User: Here is the target, a TonB C-terminal domain-containing protein from an Acidobacteriota bacterium: MLILFCVAPTVSAQKIQSQYTDLIGKKCKTIEEDTALYIADCPGITGYKLKVNDFDLRMSVTVIAPGGSEHRIDFDTAAFHSIGNKAEWRVKKEKDKIVPIALIIRFNVQSNPENPNDETSYLLVAKITVKEICVVDKIKFTADANVKARESADKVSSKSCLKQD

And here is the starting nanobody: QVQLQESGGGLVQAGGSLRLSCTASGRSFSNYAMGWFRQAPGKEREFVATVGFDGVSTDYADSVKGRFTISRDNAKNTVYLQMNSLKPEDTAVYYCAASEFDGPRDAEDFDYWGQGTQVTVSS

The two are predicted to dock like this:
């Protein structure tokens, strides 16, 4: 009686982890600063860089890919908005390399011009691929918003860029 | 902006208990994960405990697990550290900290810090 052992190759599940980089503070280098304009270079990971922009209290983050292409992450509103202090990178470990797949950035939006204390926070999820870097989700902040943002970020390959406006 | 103020430190005998409080001022306290760190003389600041936005997701350093409990009351903008079965090794300045993200354990990933409160555990 012949017993056949089928030894399937072991496939390790890719573990997606977070790394954090600064969007404010001394690890950023101010490039331009004026009354209504602020631009700073901030660190990224794995050859990516971040550029923080503030145009008249409307902040955004530009992702600079290793090849030099620039991709803007913005809430896309005329309302005043600021960003959080850190960016969250979702990364896969492939062999000896760290590969970013998504970026999560907090945006704080002042939707009511008559009450500047009326601020709503969101987590913007941007996908990072060879072909495109763009916002794929805007998640209104709740107690589980980080979990929801990471779940969205871990599925970016199936998500389309959000439309303007 | 979040400003943090610790209280409840003091001198306590080994085996005793102490409760630290940290009150936050500023809007959107519920939008931050809260943590406790400590720094003993001649040592680096170390992670003690963290609690997520929902008050349920908690994490502890191995050295305090089972003895310390972190909790938060979002209505009072306050985070607590209940410290039981205290040892002389727990002697340190204890710092309250806030992060924009659940999950971080490294001090570098916390953006706002209190001034610290001294806890001294006598033999």
């Amino acid at each position: 009686m012949l017993i056949l052992f089928c030894v399937a190759p072991t496939v390790s599940a890719q573990k997606i982890q977070s790394q954090y980089t600064d969007l404010i503070g001394k690890k950023c280098k101010t490039i331009e600063e004026d009354t209504a304009l602020y631009i700073a270079d901030c660190p990224g990971i794995t050859g990516y860089k971040l550029k923080v922009n503030d145009f008249d209290l409307r902040m955004s983050v530009t992702v600079i890919a290793p090849g030099g292409s620039e991709h803007r992450i913005d809430f896309d509103t005329a309302a005043f908005h600021s960003i959080g202090n850190k960016a969250e990178w979702r990364v896969k470990k492939e062999k000896d390399k760290i590969v970013p797949i998504a970026l999560i950035i907090r945006f704080n939006v002042q939707s009511n011009p008559e009450n500047p204390n009326d601020e709503t926070s969101y987590l913007l999820v941007a996908k990072i691929t060879v072909k495109e870097i763009c916002v794929v989700d805007k998640i209104k902040f709740t107690a589980d918003a980080n979990v929801k943002a990471r779940e969205s970020a871990d599925k970016v390959s199936s998500k389309s860029c959000l439309k303007q406006d | 902006q979040v400003q943090l103020q610790e209280s409840g430190g003091g001198l306590v005998q080994a085996g005793g208990s102490l409760r630290l409080s940290c009150t936050a001022s500023g809007r959107s306290f519920s939008n931050y994960a809260m943590g406790w760190f400590r720094q003993a003389p001649g040592k680096e600041r170390e992670f003690v405990a963290t609690v997520g936005f929902d008050g349920v997701s908690t994490d502890y350093a191995d050295s305090v697990k089972g003895r310390f409990t972190i909790s938060r009351d979002n209505a009072k903008n306050t985070v607590y550290l209940q410290m039981n079965s205290l040892k002389p090794e727990d002697t340190a300045v204890y710092y309250c900290a806030a992060s924009e993200f659940d999950g971080p354990r490294d001090a570098e990933d916390f953006d706002y810090w209190g001034q610290g409160t001294q806890v001294t555990v006598s033999s």

Where do they meet?

Expert: The site spans the target's strand residues Y20, K86, E88 and R106, loop residues including N85, F141 and A143, and helix residues N146 and R150. Numbering is sequential along each chain, with no antibody scheme. Substitutions are always in the binder, and the partners they contact are the target's. All structures and binding outcomes here are computed, not measured.

User: The opening round pairs N31L in CDR1 with D102L in CDR3. N31 rests on F141 and hydrogen-bonds through its backbone to R106, while D102's backbone bonds to N146 and R150. What happens?

Expert: The pair is predicted to impair binding. No reliable pose emerges, and this round cannot separate the substitutions. The starting design remains the running best.

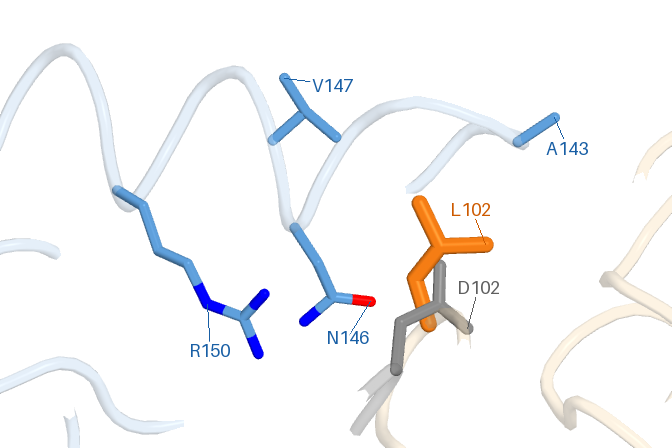
D102L near target A143, N146 and R150, with the old side chain gray, the new one orange and target residues blue. Only one of the repeated predictions is pictured each time, with dashes for its possible hydrogen bonds; the discussion ignores those that don't recur across predictions.

User: What about F101W? This CDR3 phenylalanine lies against Y20, K86 and E88.

Expert: Computed binding goes down, and the binder's placement becomes uncertain. The larger ring may not fit.

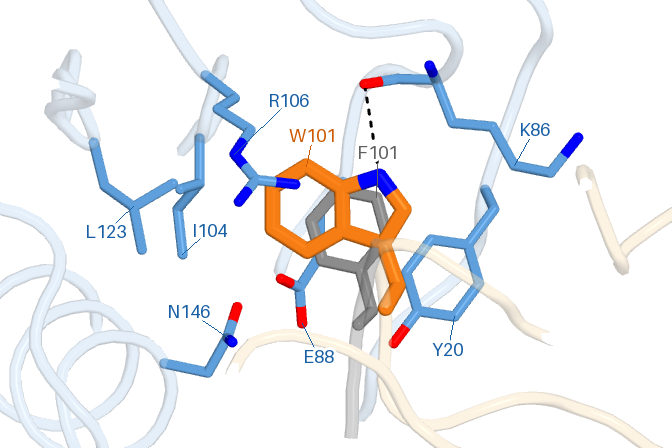
F101W with target Y20, K86, E88 and R106.

User: Next come D102E and A107P, both in CDR3. D102 has those backbone bonds, and A107 has no lasting contact.

Expert: Together they are predicted to improve binding greatly, giving a new running best. E102 keeps the bonds to N146 and R150, P107 makes no stable contact, and the binder's D54 now meets A143. Proline may stiffen the loop, or glutamate may better complement nearby R150, but neither can be credited alone.

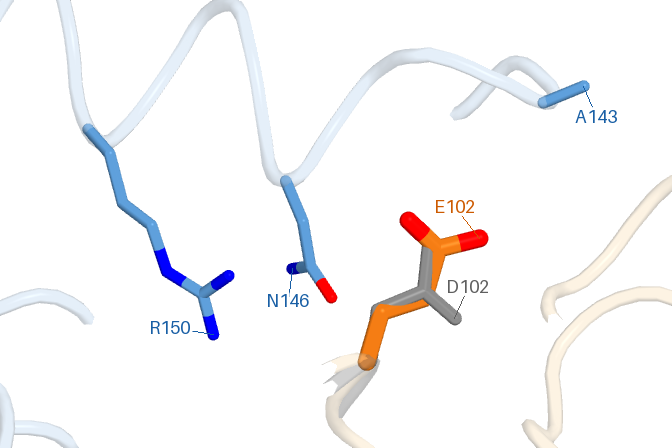
D102E with target A143, N146 and R150.

User: In CDR2, F53 sits against F141, A143 and N146. How does F53L fare?

Expert: It is far less likely to bind, by the model, and has no dependable pose. Leucine is hydrophobic too, so the ring's size or flatness probably matters.

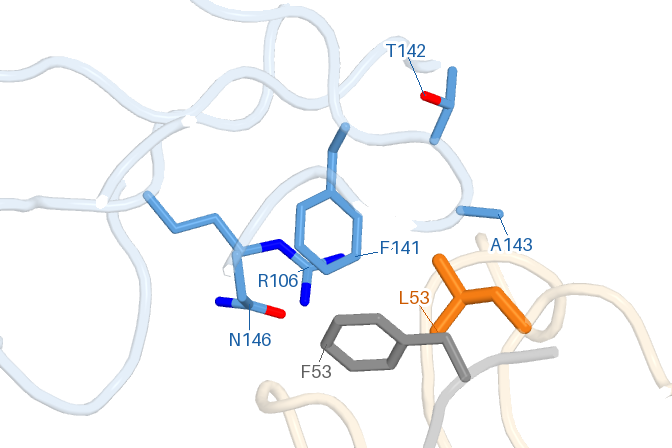
F53L with target F141, A143 and N146.

User: And F53N, at the same patch?

Expert: The calculation strongly disfavors it, again without a settled pose. A small polar amide presumably covers F141 and A143 poorly.

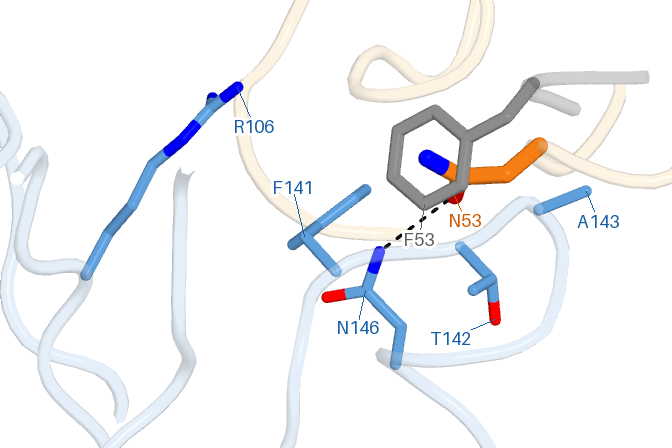
F53N with target F141, A143 and N146.

User: In the running best, R27 in CDR1 forms a salt bridge with E119. What does R27S do?

Expert: Computed binding drops sharply. S27 has no persistent partner, and the pose shifts. The binder's N31 trades R106 for hydrogen bonds to T142, A145 and N146, while its F53 leaves F141 and A143. A long, positive side chain may help orient the binder.

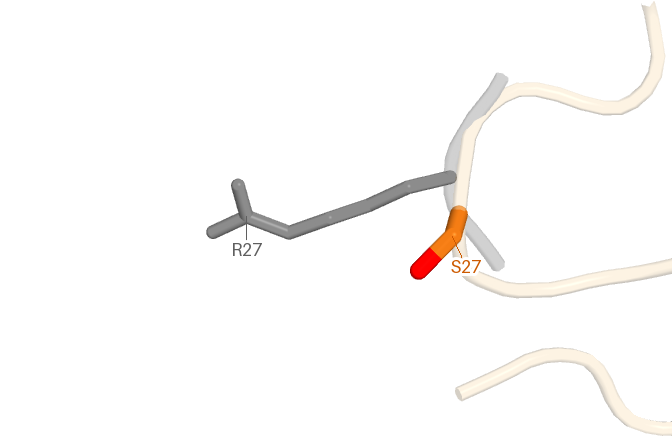
R27S, with the old binder laid onto the new pose and no target residue close enough to draw.

User: Suppose F101R replaces the ring lying on Y20, K86 and E88.

Expert: That is predicted to be very damaging, and no trustworthy pose is found. Arginine could in principle pair with E88, but it may pack poorly and be repelled by K86.

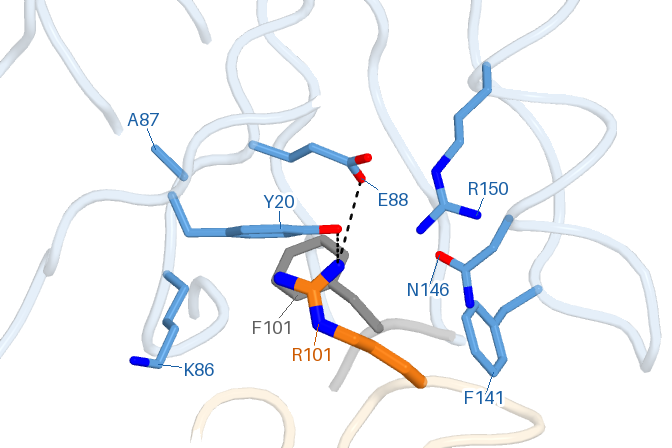
F101R with target Y20, K86 and E88.

User: What about N31L alone, where asparagine touches F141 and bonds by its backbone to R106?

Expert: It is predicted to be advantageous and joins the running best. L31 keeps the same contacts, and its nonpolar side chain probably suits F141 better. This casts suspicion on D102L in the opening round, though the background has since changed.

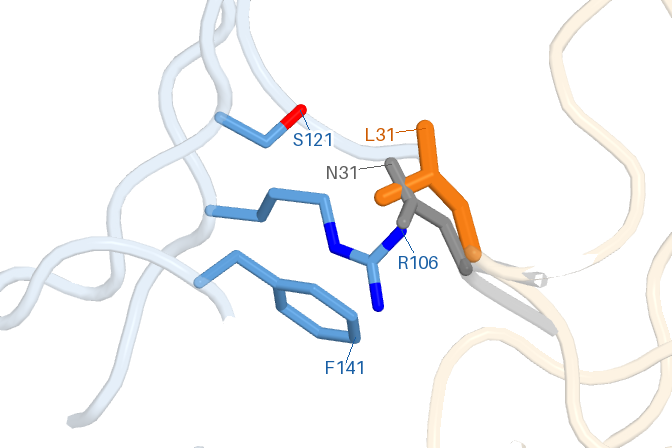
N31L with target R106, S121 and F141.

User: Now L31S, replacing that leucine beside F141 and R106?

Expert: Binding is much less likely, by the model. Serine retains the contacts and adds a hydrogen bond to R106, but the binder's E100 loses its bond to the K86 backbone. The added bond apparently cannot replace nonpolar bulk.

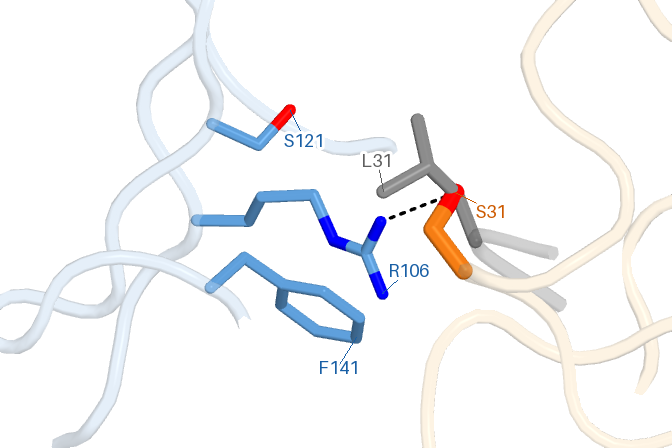
L31S with target R106, S121 and F141.

User: And L31G, removing the side chain that meets F141?

Expert: Computed binding falls steeply. The backbone bond to R106 survives, but the F141 contact goes, as does the bond from binder E100 to K86. Lost packing and a looser loop could both contribute.

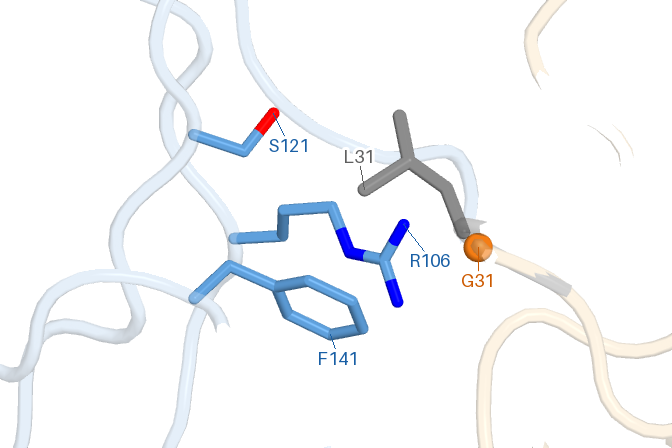
L31G with target R106, S121 and F141.

User: L31E puts a charge in leucine's place by F141 and R106. What follows?

Expert: It is disfavored by the calculation, though less than serine or glycine. E31 keeps leucine's contacts, adding a salt bridge with R106 and a hydrogen bond to S121. Stripping water from the carboxylate may cost more than these return.

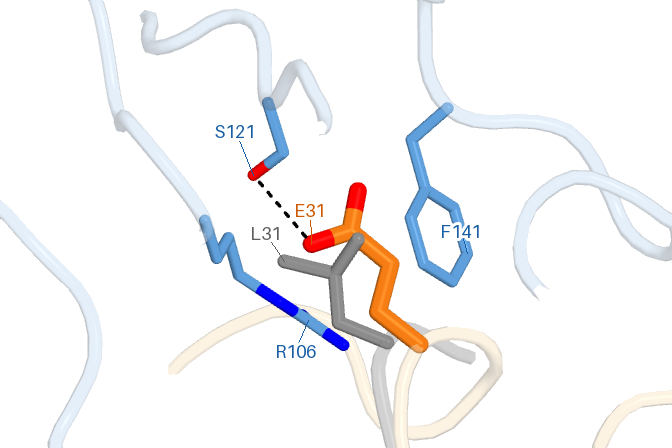
L31E with target R106, S121 and F141.

User: The next round combines L31I and F101L. L31 contacts F141 and R106, and F101 contacts Y20, K86 and E88.

Expert: The combination is predicted to impair binding severely. I31 adds packing on S121, while L101 misses E88. Elsewhere in the binder, E102 gains contacts, including a salt bridge with R150, but F53 leaves A143 and N146, and D54 leaves A143. Losing the ring may be responsible, though isoleucine could share the blame.

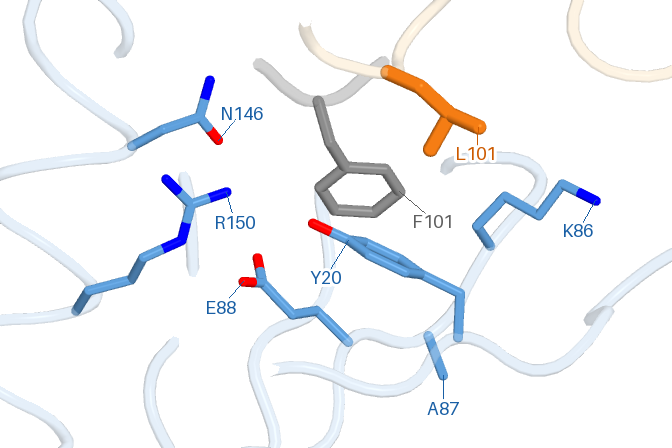
F101L with target Y20, K86, E88 and R150.

User: How about D111Y with Y112H, at the end of CDR3? D111 touches N85 and forms a salt bridge with K86, and Y112 hydrogen-bonds to N85.

Expert: Computed binding goes down a long way. Y111 bonds to D22 and lies against I24, N85 and K86, while H112 only grazes N85. The pose moves, costing binder F53 its A143 contact and F101 its E88 contact, although binder D109 now pairs with K86. Losing the original polar contacts is a plausible cause, but the substitutions are not tested separately.

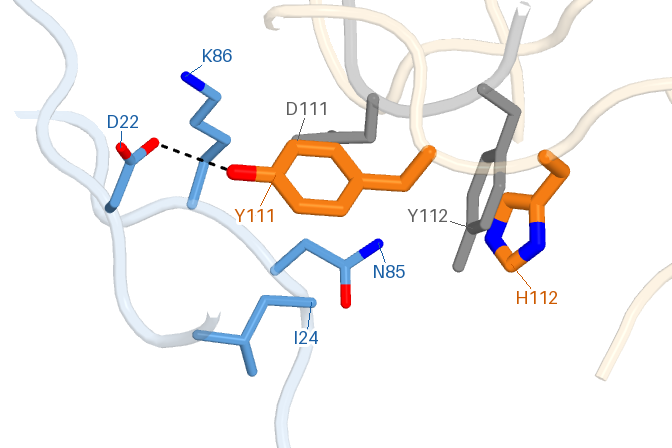
D111Y and Y112H with target D22, I24, N85 and K86.

User: P104 in CDR3 rests on Y20. What of P104L?

Expert: It is predicted to be tolerated, with little change, so proline stays. Leucine also rests on Y20, which may be all this position needs. Binder L31 gains S121, D109 loses Y20, and E102 loses its backbone bonds, suggesting those bonds are dispensable.

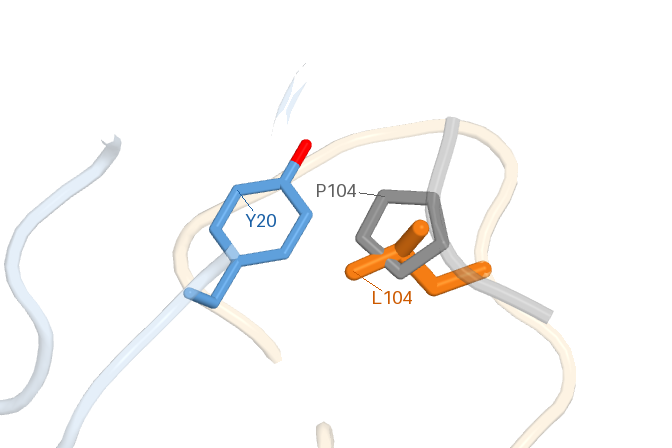
P104L with target Y20.

User: And F101I, at the position meeting Y20, K86 and E88?

Expert: The calculation heavily disfavors it. Isoleucine reaches Y20 and K86 but not E88. In the binder, D111 gains a bond to N85, but F53 and D54 lose A143, and E100 loses its backbone bond to R106. Phenylalanine's particular shape seems to seat the surrounding interface.

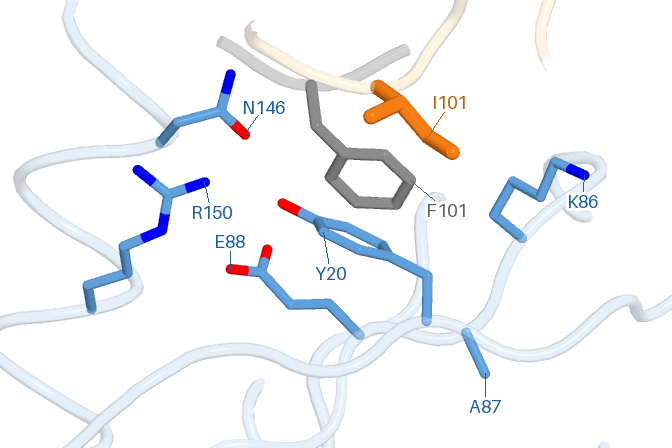
F101I with target Y20, K86 and E88.

User: Consider R27K with E108D. R27 pairs with E119, while E108 in CDR3 pairs with the target's K27 and bonds through its backbone to K86.

Expert: Computed binding is about level, and neither substitution is kept. The salt bridges vanish, while D108 holds the backbone bond. Losing the E119 bridge therefore seems insufficient to explain R27S; length or charge, which lysine preserves, may matter more.

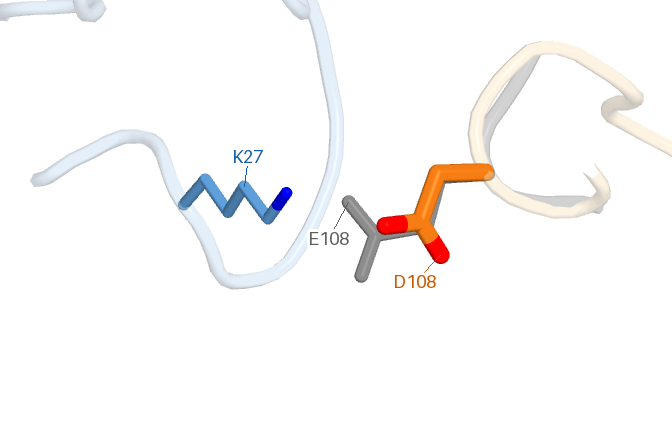
E108D with target K27.

User: D109 in CDR3 lies against Y20. What does D109V do?

Expert: It makes the design more likely to bind, by the model, and is carried forward. V109 also lies against Y20, and a nonpolar side chain probably suits that ring better than a carboxylate.

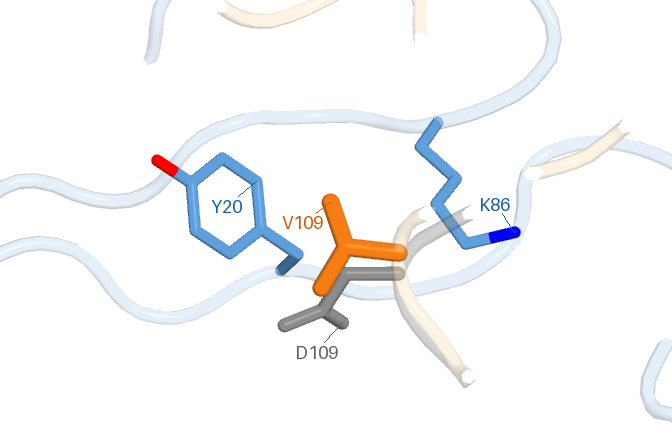
D109V with target Y20 and K86.

User: Which design is best overall, and what does this target want?

Expert: The best carries N31L, D102E, A107P and D109V. It has a confidently modelled interface and is predicted to bind far better than the start: QVQLQESGGGLVQAGGSLRLSCTASGRSFSLYAMGWFRQAPGKEREFVATVGFDGVSTDYADSVKGRFTISRDNAKNTVYLQMNSLKPEDTAVYYCAASEFEGPRDPEVFDYWGQGTQVTVSS

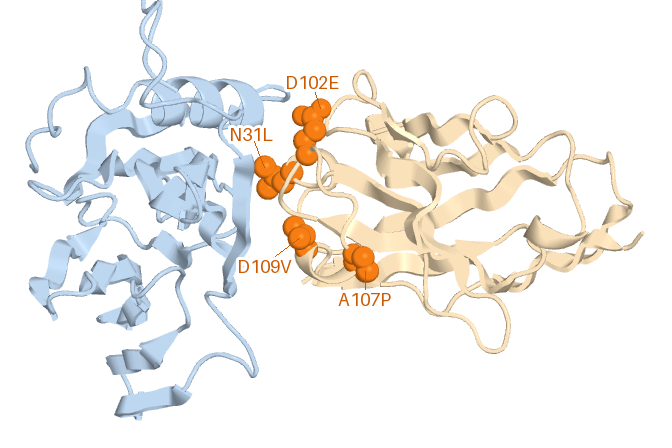
The whole final complex, with the target pale blue, the binder pale orange and side chains differing from the start as orange spheres.

The predictions favor phenylalanine at binder position 53, against F141, A143 and N146, and at 101, against Y20, K86 and E88. They also favor nonpolar side chains beside the target's rings: leucine at 31 by F141, and valine at 109 by Y20.

Around this core, they support keeping E102 with P107, D111 with Y112 near N85 and K86, and a long, positive residue at 27. The binder's E100 contacts N85, K86 and R106 but is never varied. Position 104 accepts leucine, and 108 accepts aspartate, at least alongside R27K.

The calculation argues against replacing either phenylalanine, putting serine at 27, or placing small or acidic residues at 31, even when they add hydrogen bonds or salt bridges.